# Designing an antibody Fv against a bacterial lipoprotein

The target is a putative periplasmic or secreted bacterial lipoprotein: MPKRYTSRELIKLAEEYGWELVSVKGDHHNFKHQESRFVVTIVHPQKDVPIGRAVNTVKKIKLEVK

The starting Fv, with heavy and light chains each numbered sequentially: VH: QVQLQESGPGLVKPSETLSLTCTVSGGSIKYSDIYWGWIRQPPGKGLEWIGSINYSGRAYYNPSLKSRVTISVDTSKNQFSLKMNSMTAADTAVYYCAREVPIYDPYSGSYVSRFFSYWGQGTLVTVSS VL: QSALTQPPSVSGAPGQRVAISCTGSSANIGSISYVHWYQQLPRTAPKLLIYGGKYRPSGVPDRFSGSQSGTSASLVITGLQPEDEADYFCQSYYYGSGIHVFGTGTKVTVL

Predicted structure:
Amino acid sequence: MPKRYTSRELIKLAEEYGWELVSVKGDHHNFKHQESRFVVTIVHPQKDVPIGRAVNTVKKIKLEVK
Amino acid sequence: QVQLQESGPGLVKPSETLSLTCTVSGGSIKYSDIYWGWIRQPPGKGLEWIGSINYSGRAYYNPSLKSRVTISVDTSKNQFSLKMNSMTAADTAVYYCAREVPIYDPYSGSYVSRFFSYWGQGTLVTVSS
Amino acid sequence: QSALTQPPSVSGAPGQRVAISCTGSSANIGSISYVHWYQQLPRTAPKLLIYGGKYRPSGVPDRFSGSQSGTSASLVITGLQPEDEADYFCQSYYYGSGIHVFGTGTKVTVL
């Protein structure tokens, strides 16, 4: 089964891969990375991130969708 | 992770100009919404914001200090700098650089707050004859 | 510019709850401004503790919480630990002028 993530776990993963918070819009936390064209947006707090969103977000965080 | 490091002289004579540089590593300063700030703390006292700048050179200053402060940015070196003229003993403090992140309020449609996400370790500047 | 007002000190025994108030005018807190909190351990730089009035950065334990109402904000520490002995500063942003204002600071003593 795919790993399930909280928003806090996704934020920590983003930080570990060098993504930095650049703005907060409502509950939307926006992150950027020098080596990626994407903005990673994490809704926080969220205790159970839907699996499809989490999988896509993790791929962007790990720079797997360049 | 973004890291900030202050550098410059620890001793400044009265009436002279303080010059400090903050070097940013582990990330870029070239994000339009991010500001880079200088904050100081006299020994045993509270925190005072001096001013902030973004990568394009847009700067904001504490009105009480504005007449003698200039903040500048050098994107090629991933650095920003503080100059403060006419130093006196009252300016003796630890000087910090910090990364400033905005909060946007969707209801008002504007950026309504900013907070300091990362701080340098600080550098003590003593103003003495 | 008026600083945000904090009590100079608070104290508690290990395991207890302490609260730190941060009080300002409507322009500083009671408008659309959020209050942020910083912990400054002895002889160290301040570290972000709470942003946007309530969010904890990674690495900040959930025993720290923030709230605000009207022209006042509060930082609460539950389960007080010896390592929580530090200075705590609130901070706000005055959106009309772009000015940052820090609180007067609160020393937390663990008994």
């Amino acid at each position: 089964m795919p790993k399930r993530y909280t928003s806090r776990e996704l934020i920590k993963l983003a930080e570990e891969y060098g993504w930095e918070l650049v703005s907060v819009k409502g509950d939307h936390h926006n992150f950027k990375h020098q080596e990626s064209r994407f903005v990673v947006t994490i809704v926080h707090p969220q205790k159970d991130v839907p699996i499809g969103r989490a999988v896509n977000t993790v791929k962007k965080i790990k720079l797997e969708v360049k | 992770q973004v890291q900030l490091q202050e550098s410059g002289p620890g001793l400044v004579k009265p009436s002279e100009t303080l010059s400090l540089t903050c070097t940013v590593s582990g990330g870029s300063i070239k994000y339009s919404d991010i500001y880079w700030g200088w904050i100081r703390q006299p020994p045993g006292k509270g925190l005072e914001w001096i001013g902030s700048i973004n990568y394009s050179g847009r700067a904001y200053y504490n009105p009480s200090l504005k007449s003698r402060v200039t903040i500048s940015v050098d994107t090629s070196k991933n650095q920003f700098s503080l100059k403060m003229n006419s130093m006196t003993a009252a300016d003796t403090a630890v000087y910090y650089c910090a990364r400033e992140v905005p909060i946007y309020d969707p209801y008002s449609g504007s950026y309504v707050s900013r907070f300091f996400s990362y701080w340098g370790q600080g550098t003590l500047v003593t103003v003495s004859s | 510019q008026s600083a945000l007002t904090q009590p100079p000190s608070v104290s508690g025994a290990p395991g207890q709850r302490v609260a730190i108030s941060c009080t300002g005018s409507s322009a500083n807190i009671g408008s659309i401004s959020y209050v942020h909190w910083y912990q400054q351990l002895p002889r160290t730089a301040p570290k972000l503790l709470i942003y946007g009035g309530k969010y904890r950065p990674s690495g900040v334990p959930d025993r720290f919480s923030g709230s605000q109402s009207g022209t006042s904000a509060s930082l609460v520490i539950t389960g007080l630990q010896p390592e929580d002995e530090a200075d705590y500063f609130c901070q706000s942003y005055y959106y009309g002028s772009g000015i940052h204002v820090f609180g007067t600071g609160t020393k937390v003593t663990v008994l």

All structures here are modeled rather than measured, so read every effect on binding as a prediction.

1. The first variant combines heavy G27V, heavy R99L and light Y51L. Heavy G27 grazes target Q34, heavy R99 hydrogen-bonds to the backbone of target L21, and light Y51 both packs against and hydrogen-bonds to target H29. This form is predicted to grip the target far less tightly, so the starting sequence remains the working design. No reliable pose emerges. Removing two hydrogen-bonding side chains is a plausible cause, though the substitutions cannot be separated.

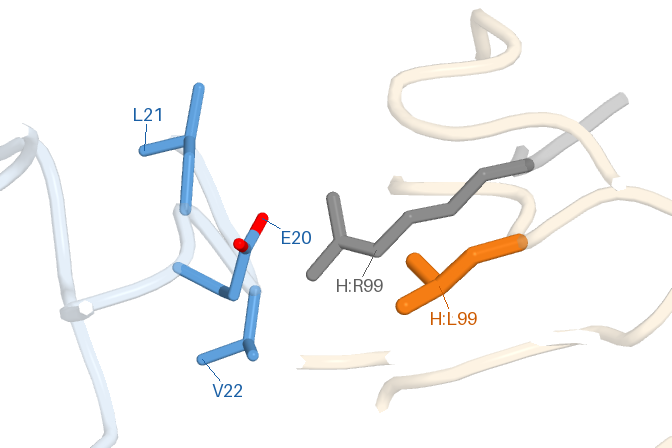
Heavy R99L near target E20, L21 and V22, with the old side chain gray, the new one orange and target residues blue. Throughout, dashed lines are the polar contacts of just the one model drawn; the description keeps to bonds found in a majority of the models.

2. Light I29L changes a CDR-L1 residue with no stable target contact. It likely gives a better binder, and becomes the working design. The leucine makes no stable contact either, but the backbone of light V60 gains a hydrogen bond to target R8. Any benefit is presumably indirect.

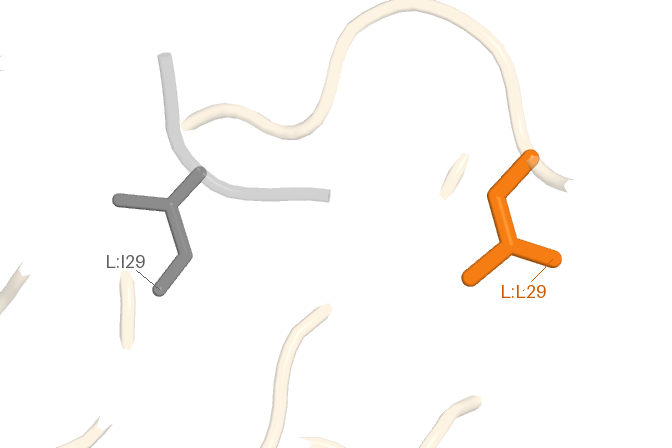
Light I29L, with the old binder overlaid on the new pose and no target residue close enough to draw.

3. Heavy G27L replaces a glycine that brushes target E20 and Q34, while light Y51S removes the ring lying against target H29. The variant is expected to bind far less tightly than the working design. Again the complex cannot be placed with confidence. Serine keeps a hydroxyl but is probably too short to stand in for tyrosine, and leucine may suit the heavy loop poorly.

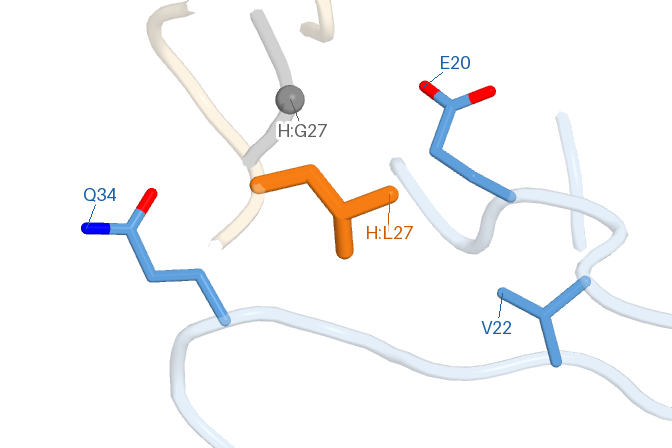
Heavy G27L beside target E20, V22 and Q34.

4. Next come heavy V101F, heavy P102L and light Y55N. In CDR-H3, V101 rests on target L21 and S23, while P102 rests on S23 and pairs its backbone with target V24. Light Y55 lies against target H29 and H44. The predicted consequence is greatly weakened binding, and the set is dropped. With no dependable pose, we can only suspect the added bulk, the loss of proline's rigidity or the missing aromatic ring.

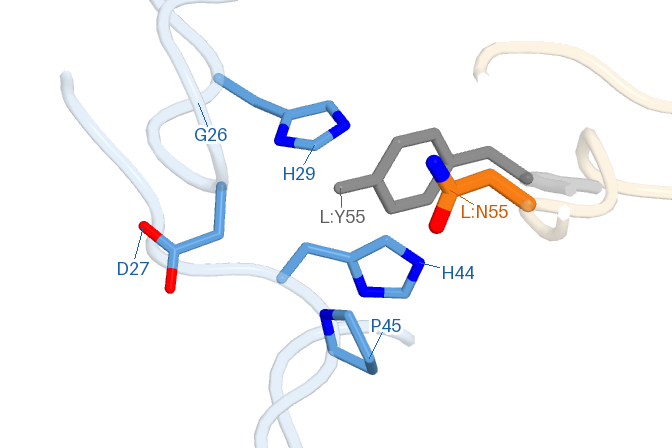
Light Y55N with target G26, D27, H29, H44 and P45.

5. This variant carries heavy G27D, D33Y and Y104T. Heavy G27 skims target E20 and Q34, D33 skims target V22 and S23, and Y104 packs on target K25 while pairing its backbone with V24 and G26. The modeled grip is far looser, so the working design stands. Heavy D27 gains a backbone hydrogen bond to target Q34 and Y33 packs on V22, but T104 keeps only the V24 pairing. Heavy S28 and Y31 also lose contacts with target E20, and these losses may outweigh the gains.

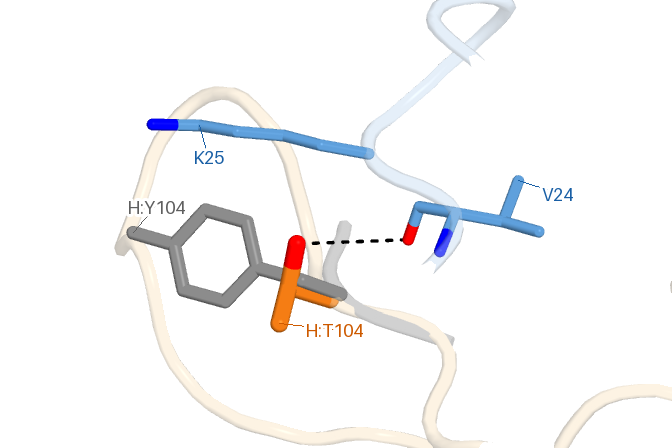
Heavy Y104T next to target V24 and K25.

6. Heavy S28N is paired with heavy R99L. The serine packs on target Q34 and hydrogen-bonds through its backbone to E20. In the working design, the arginine forms a salt bridge with target E20 as well as its bond to L21. The result is likely a much poorer binder, and is set aside. Heavy N28 makes only glancing contact, and L99 merely packs on target E20. That acidic residue probably misses its polar partners.

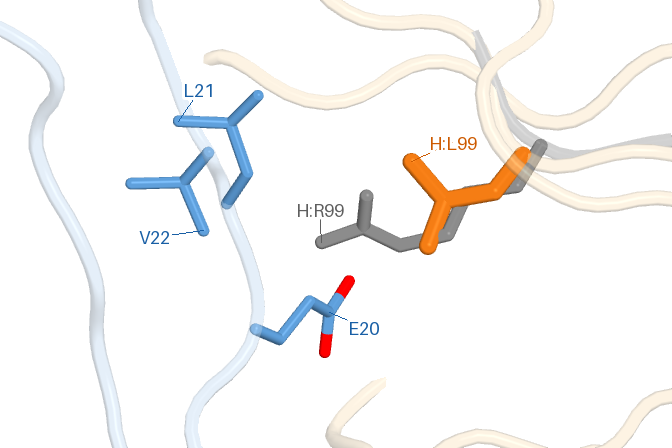
Heavy R99L alongside target E20, L21 and V22.

7. Heavy G27Q and D33S alter two CDR-H1 residues that only brush the target, near E20 and Q34 and near V22 and S23, respectively. The pair is predicted to bind less tightly and is not kept. Heavy Q27 still hardly engages, while S33 hydrogen-bonds to the backbone of target V22. Heavy Y118 picks up target E20, but heavy S28 and Y31 let go of it. A side chain at heavy 27 may shift the loop, although that change is never made alone.

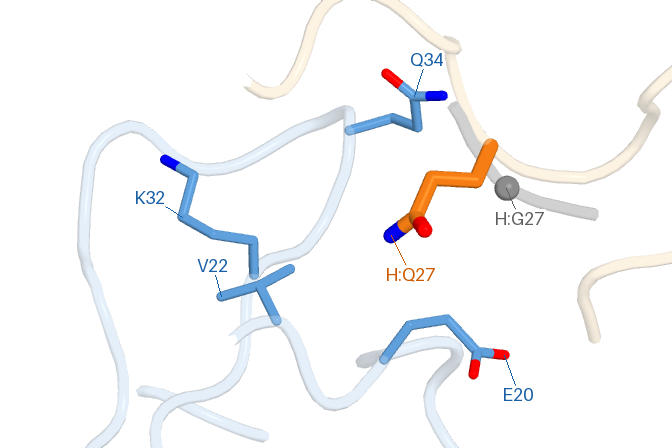
Heavy G27Q among target E20, V22, K32 and Q34.

8. Heavy S110G and light Y95S shrink residues in CDR-H3 and CDR-L3, neither in steady contact with the target. The computed effect is strengthened binding, and both join the working design. The new residues also stay off the target. Elsewhere, heavy Y104 adds packing on target S23, and light V60 loses its bond to target R8. These small shifts do not clearly explain the gain.

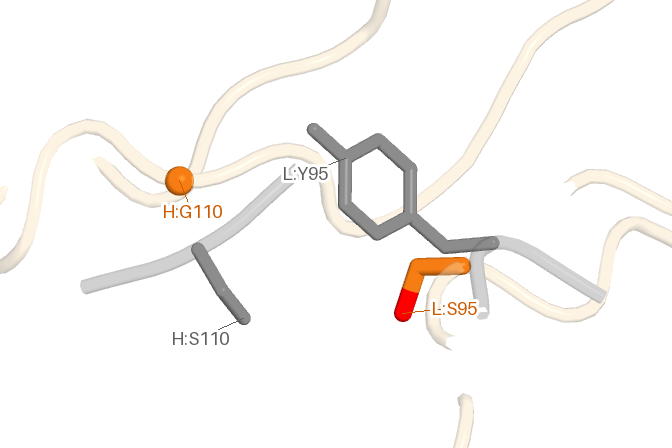
Heavy S110G and light Y95S, with no target residue near enough to show.

9. Light Y51F removes just the hydroxyl from the framework tyrosine that packs on and hydrogen-bonds to target H29. This form is predicted to hold the target less tightly, so tyrosine stays. Phenylalanine packs on target H29 and L21 but cannot make the hydrogen bond, and heavy V101 slips off target S23. The hydroxyl therefore seems to matter, which fits the variants carrying leucine or serine here.

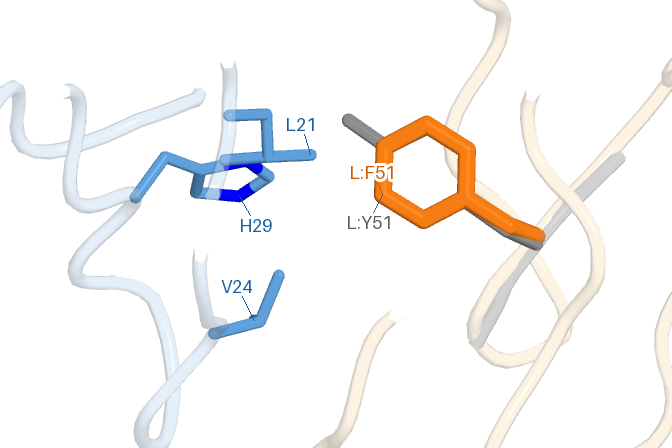
Light Y51F with target L21, V24 and H29.

10. Heavy I34L reshapes a side chain that packs on target V22. Light R56E reverses the charge of a residue whose backbone bonds to target R8 and whose positive side chain sits close to that arginine. Together they are likely on par with the working design, which is unchanged. Heavy L34 still packs on target V22. Light E56 and D62 both form salt bridges with target R8, and E56 adds a backbone bond to H44. The better charge match brings no net gain, perhaps because water competes for these charges or the leucine offsets it.

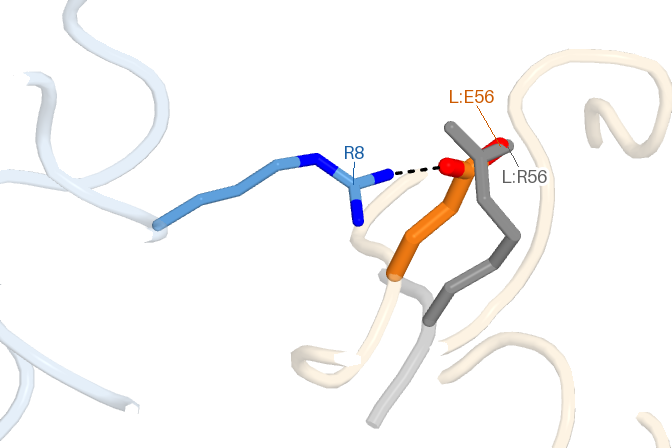
Light R56E beside target R8.

11. Heavy S28Y enlarges the residue touching target E20 and Q34, and heavy Y104Q replaces the one that packs on target S23 and K25 and pairs with V24. The variant is expected to bind about as tightly, and is not adopted. Heavy Y28 keeps both contacts, while Q104 keeps target V24 and K25. Both positions hydrogen-bond through their backbones, which may explain the tolerance.

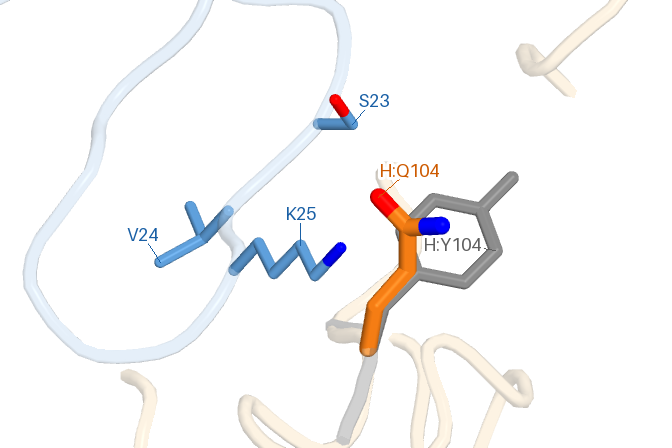
Heavy Y104Q along target S23, V24 and K25.

12. Heavy Y31A truncates a tyrosine that lies across target E20, V22 and K32 and hydrogen-bonds to the backbone of Q34. Binding weakens in the model, so the tyrosine is retained. Alanine makes no lasting contact. Heavy S28 and R99 also lose their bonds to target E20, which turns to heavy V2 and Y118. The ring probably both covers this patch and organizes the contacts around it.

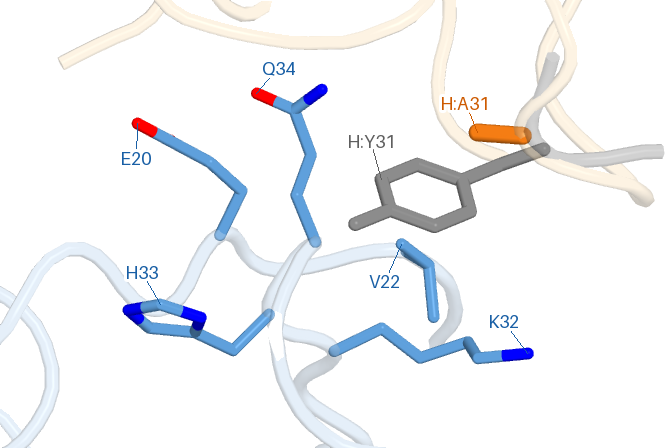
Heavy Y31A with target E20, V22, K32, H33 and Q34.

13. Heavy I34N puts an amide in place of the isoleucine packed on target V22. The predicted grip is far weaker, and the substitution is discarded. Asparagine hydrogen-bonds to the backbone of target V22 instead of packing, while heavy S28 and Y31 lose contacts with target E20. Since leucine was tolerated in variant 10, this spot appears to need a hydrophobic side chain.

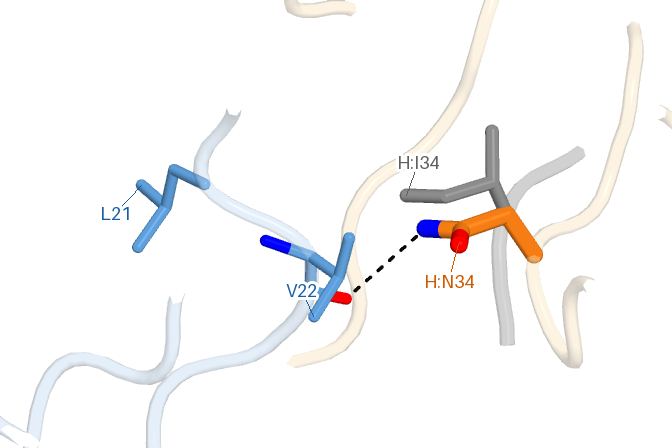
Heavy I34N near target L21 and V22.

14. Heavy D33E, heavy Y104L and light G98K arrive together. Heavy D33 only grazes target V22 and S23, heavy Y104 engages target S23, V24 and K25, and light G98 has no steady contact. This is likely a better binder, and all three carry forward. The longer heavy E33 packs on target V22 and reaches K32 for a salt bridge. Heavy L104 keeps target K25 and pairs its backbone with both V24 and G26, while light K98 stays clear. The added bonds are plausible contributors, but no single substitution can take the credit.

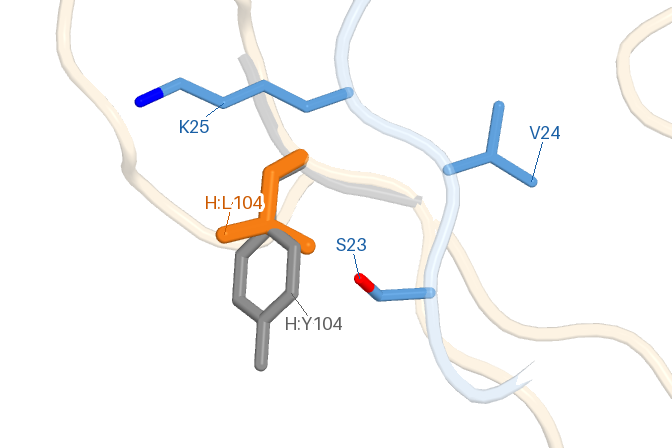
Heavy Y104L against target S23, V24 and K25.

15. Heavy Y31I and E33L replace two residues that both touch target V22 and K32, with Y31 also reaching E20 and Q34. Light R56D replaces the arginine beside target R8. The variant is predicted to bind far less tightly, leaving the working design in place. Light D56 forms a salt bridge with target R8, but heavy I31 keeps only V22 and L33 hardly makes contact. Heavy S28 and R99 again lose their bonds to target E20. The heavy-chain losses probably dominate.

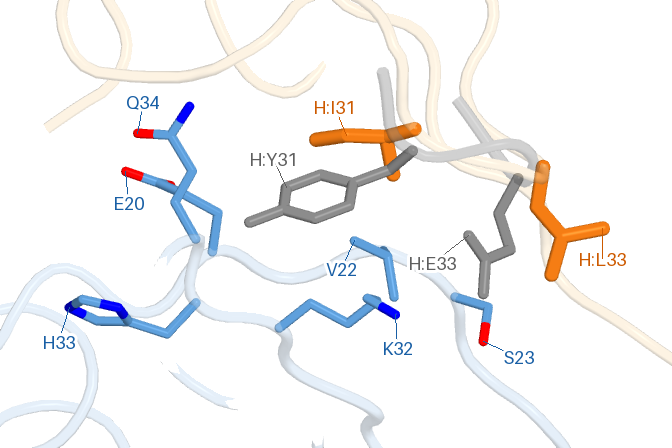
Heavy Y31I and E33L with target E20, V22, S23, K32, H33 and Q34.

The best design is variant 14, predicted to bind far better than the start. It carries heavy D33E, Y104L and S110G, plus light I29L, Y95S and G98K.

Its sequence is: VH: QVQLQESGPGLVKPSETLSLTCTVSGGSIKYSEIYWGWIRQPPGKGLEWIGSINYSGRAYYNPSLKSRVTISVDTSKNQFSLKMNSMTAADTAVYYCAREVPILDPYSGGYVSRFFSYWGQGTLVTVSS VL: QSALTQPPSVSGAPGQRVAISCTGSSANLGSISYVHWYQQLPRTAPKLLIYGGKYRPSGVPDRFSGSQSGTSASLVITGLQPEDEADYFCQSYYSGSKIHVFGTGTKVTVL

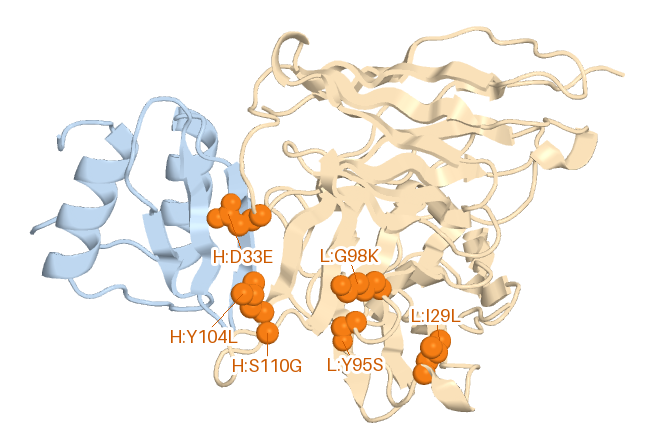
The final complex, with the target pale blue, the binder pale orange and side chains that differ from the start as orange spheres.

The predictions favor a binder that follows the target from E20 to G26 and also holds H29. On the heavy chain, that means tyrosine at 31 over target E20, V22 and K32, a hydrophobic residue at 34 against V22, and arginine at 99 for E20 and the L21 backbone. Glutamate at heavy 33 suits target K32. Heavy P102 and residue 104 supply backbone pairing with target V24 and G26, and 104 needs no aromatic ring, with leucine or glutamine also packing on K25. On the light chain, the models favor Y51 with its hydroxyl at target H29, while Y55 covers H29 and H44 and S58 bonds to E15.

Avoid trimming heavy Y31, making heavy 34 polar or removing the light Y51 hydroxyl. Heavy G27, R99, V101 and P102 and light Y55 are also safest left alone, though they were changed only in combinations. Pairing an acid with target R8 shows no predicted net benefit, whereas changes away from the interface can help for reasons the contacts leave unclear.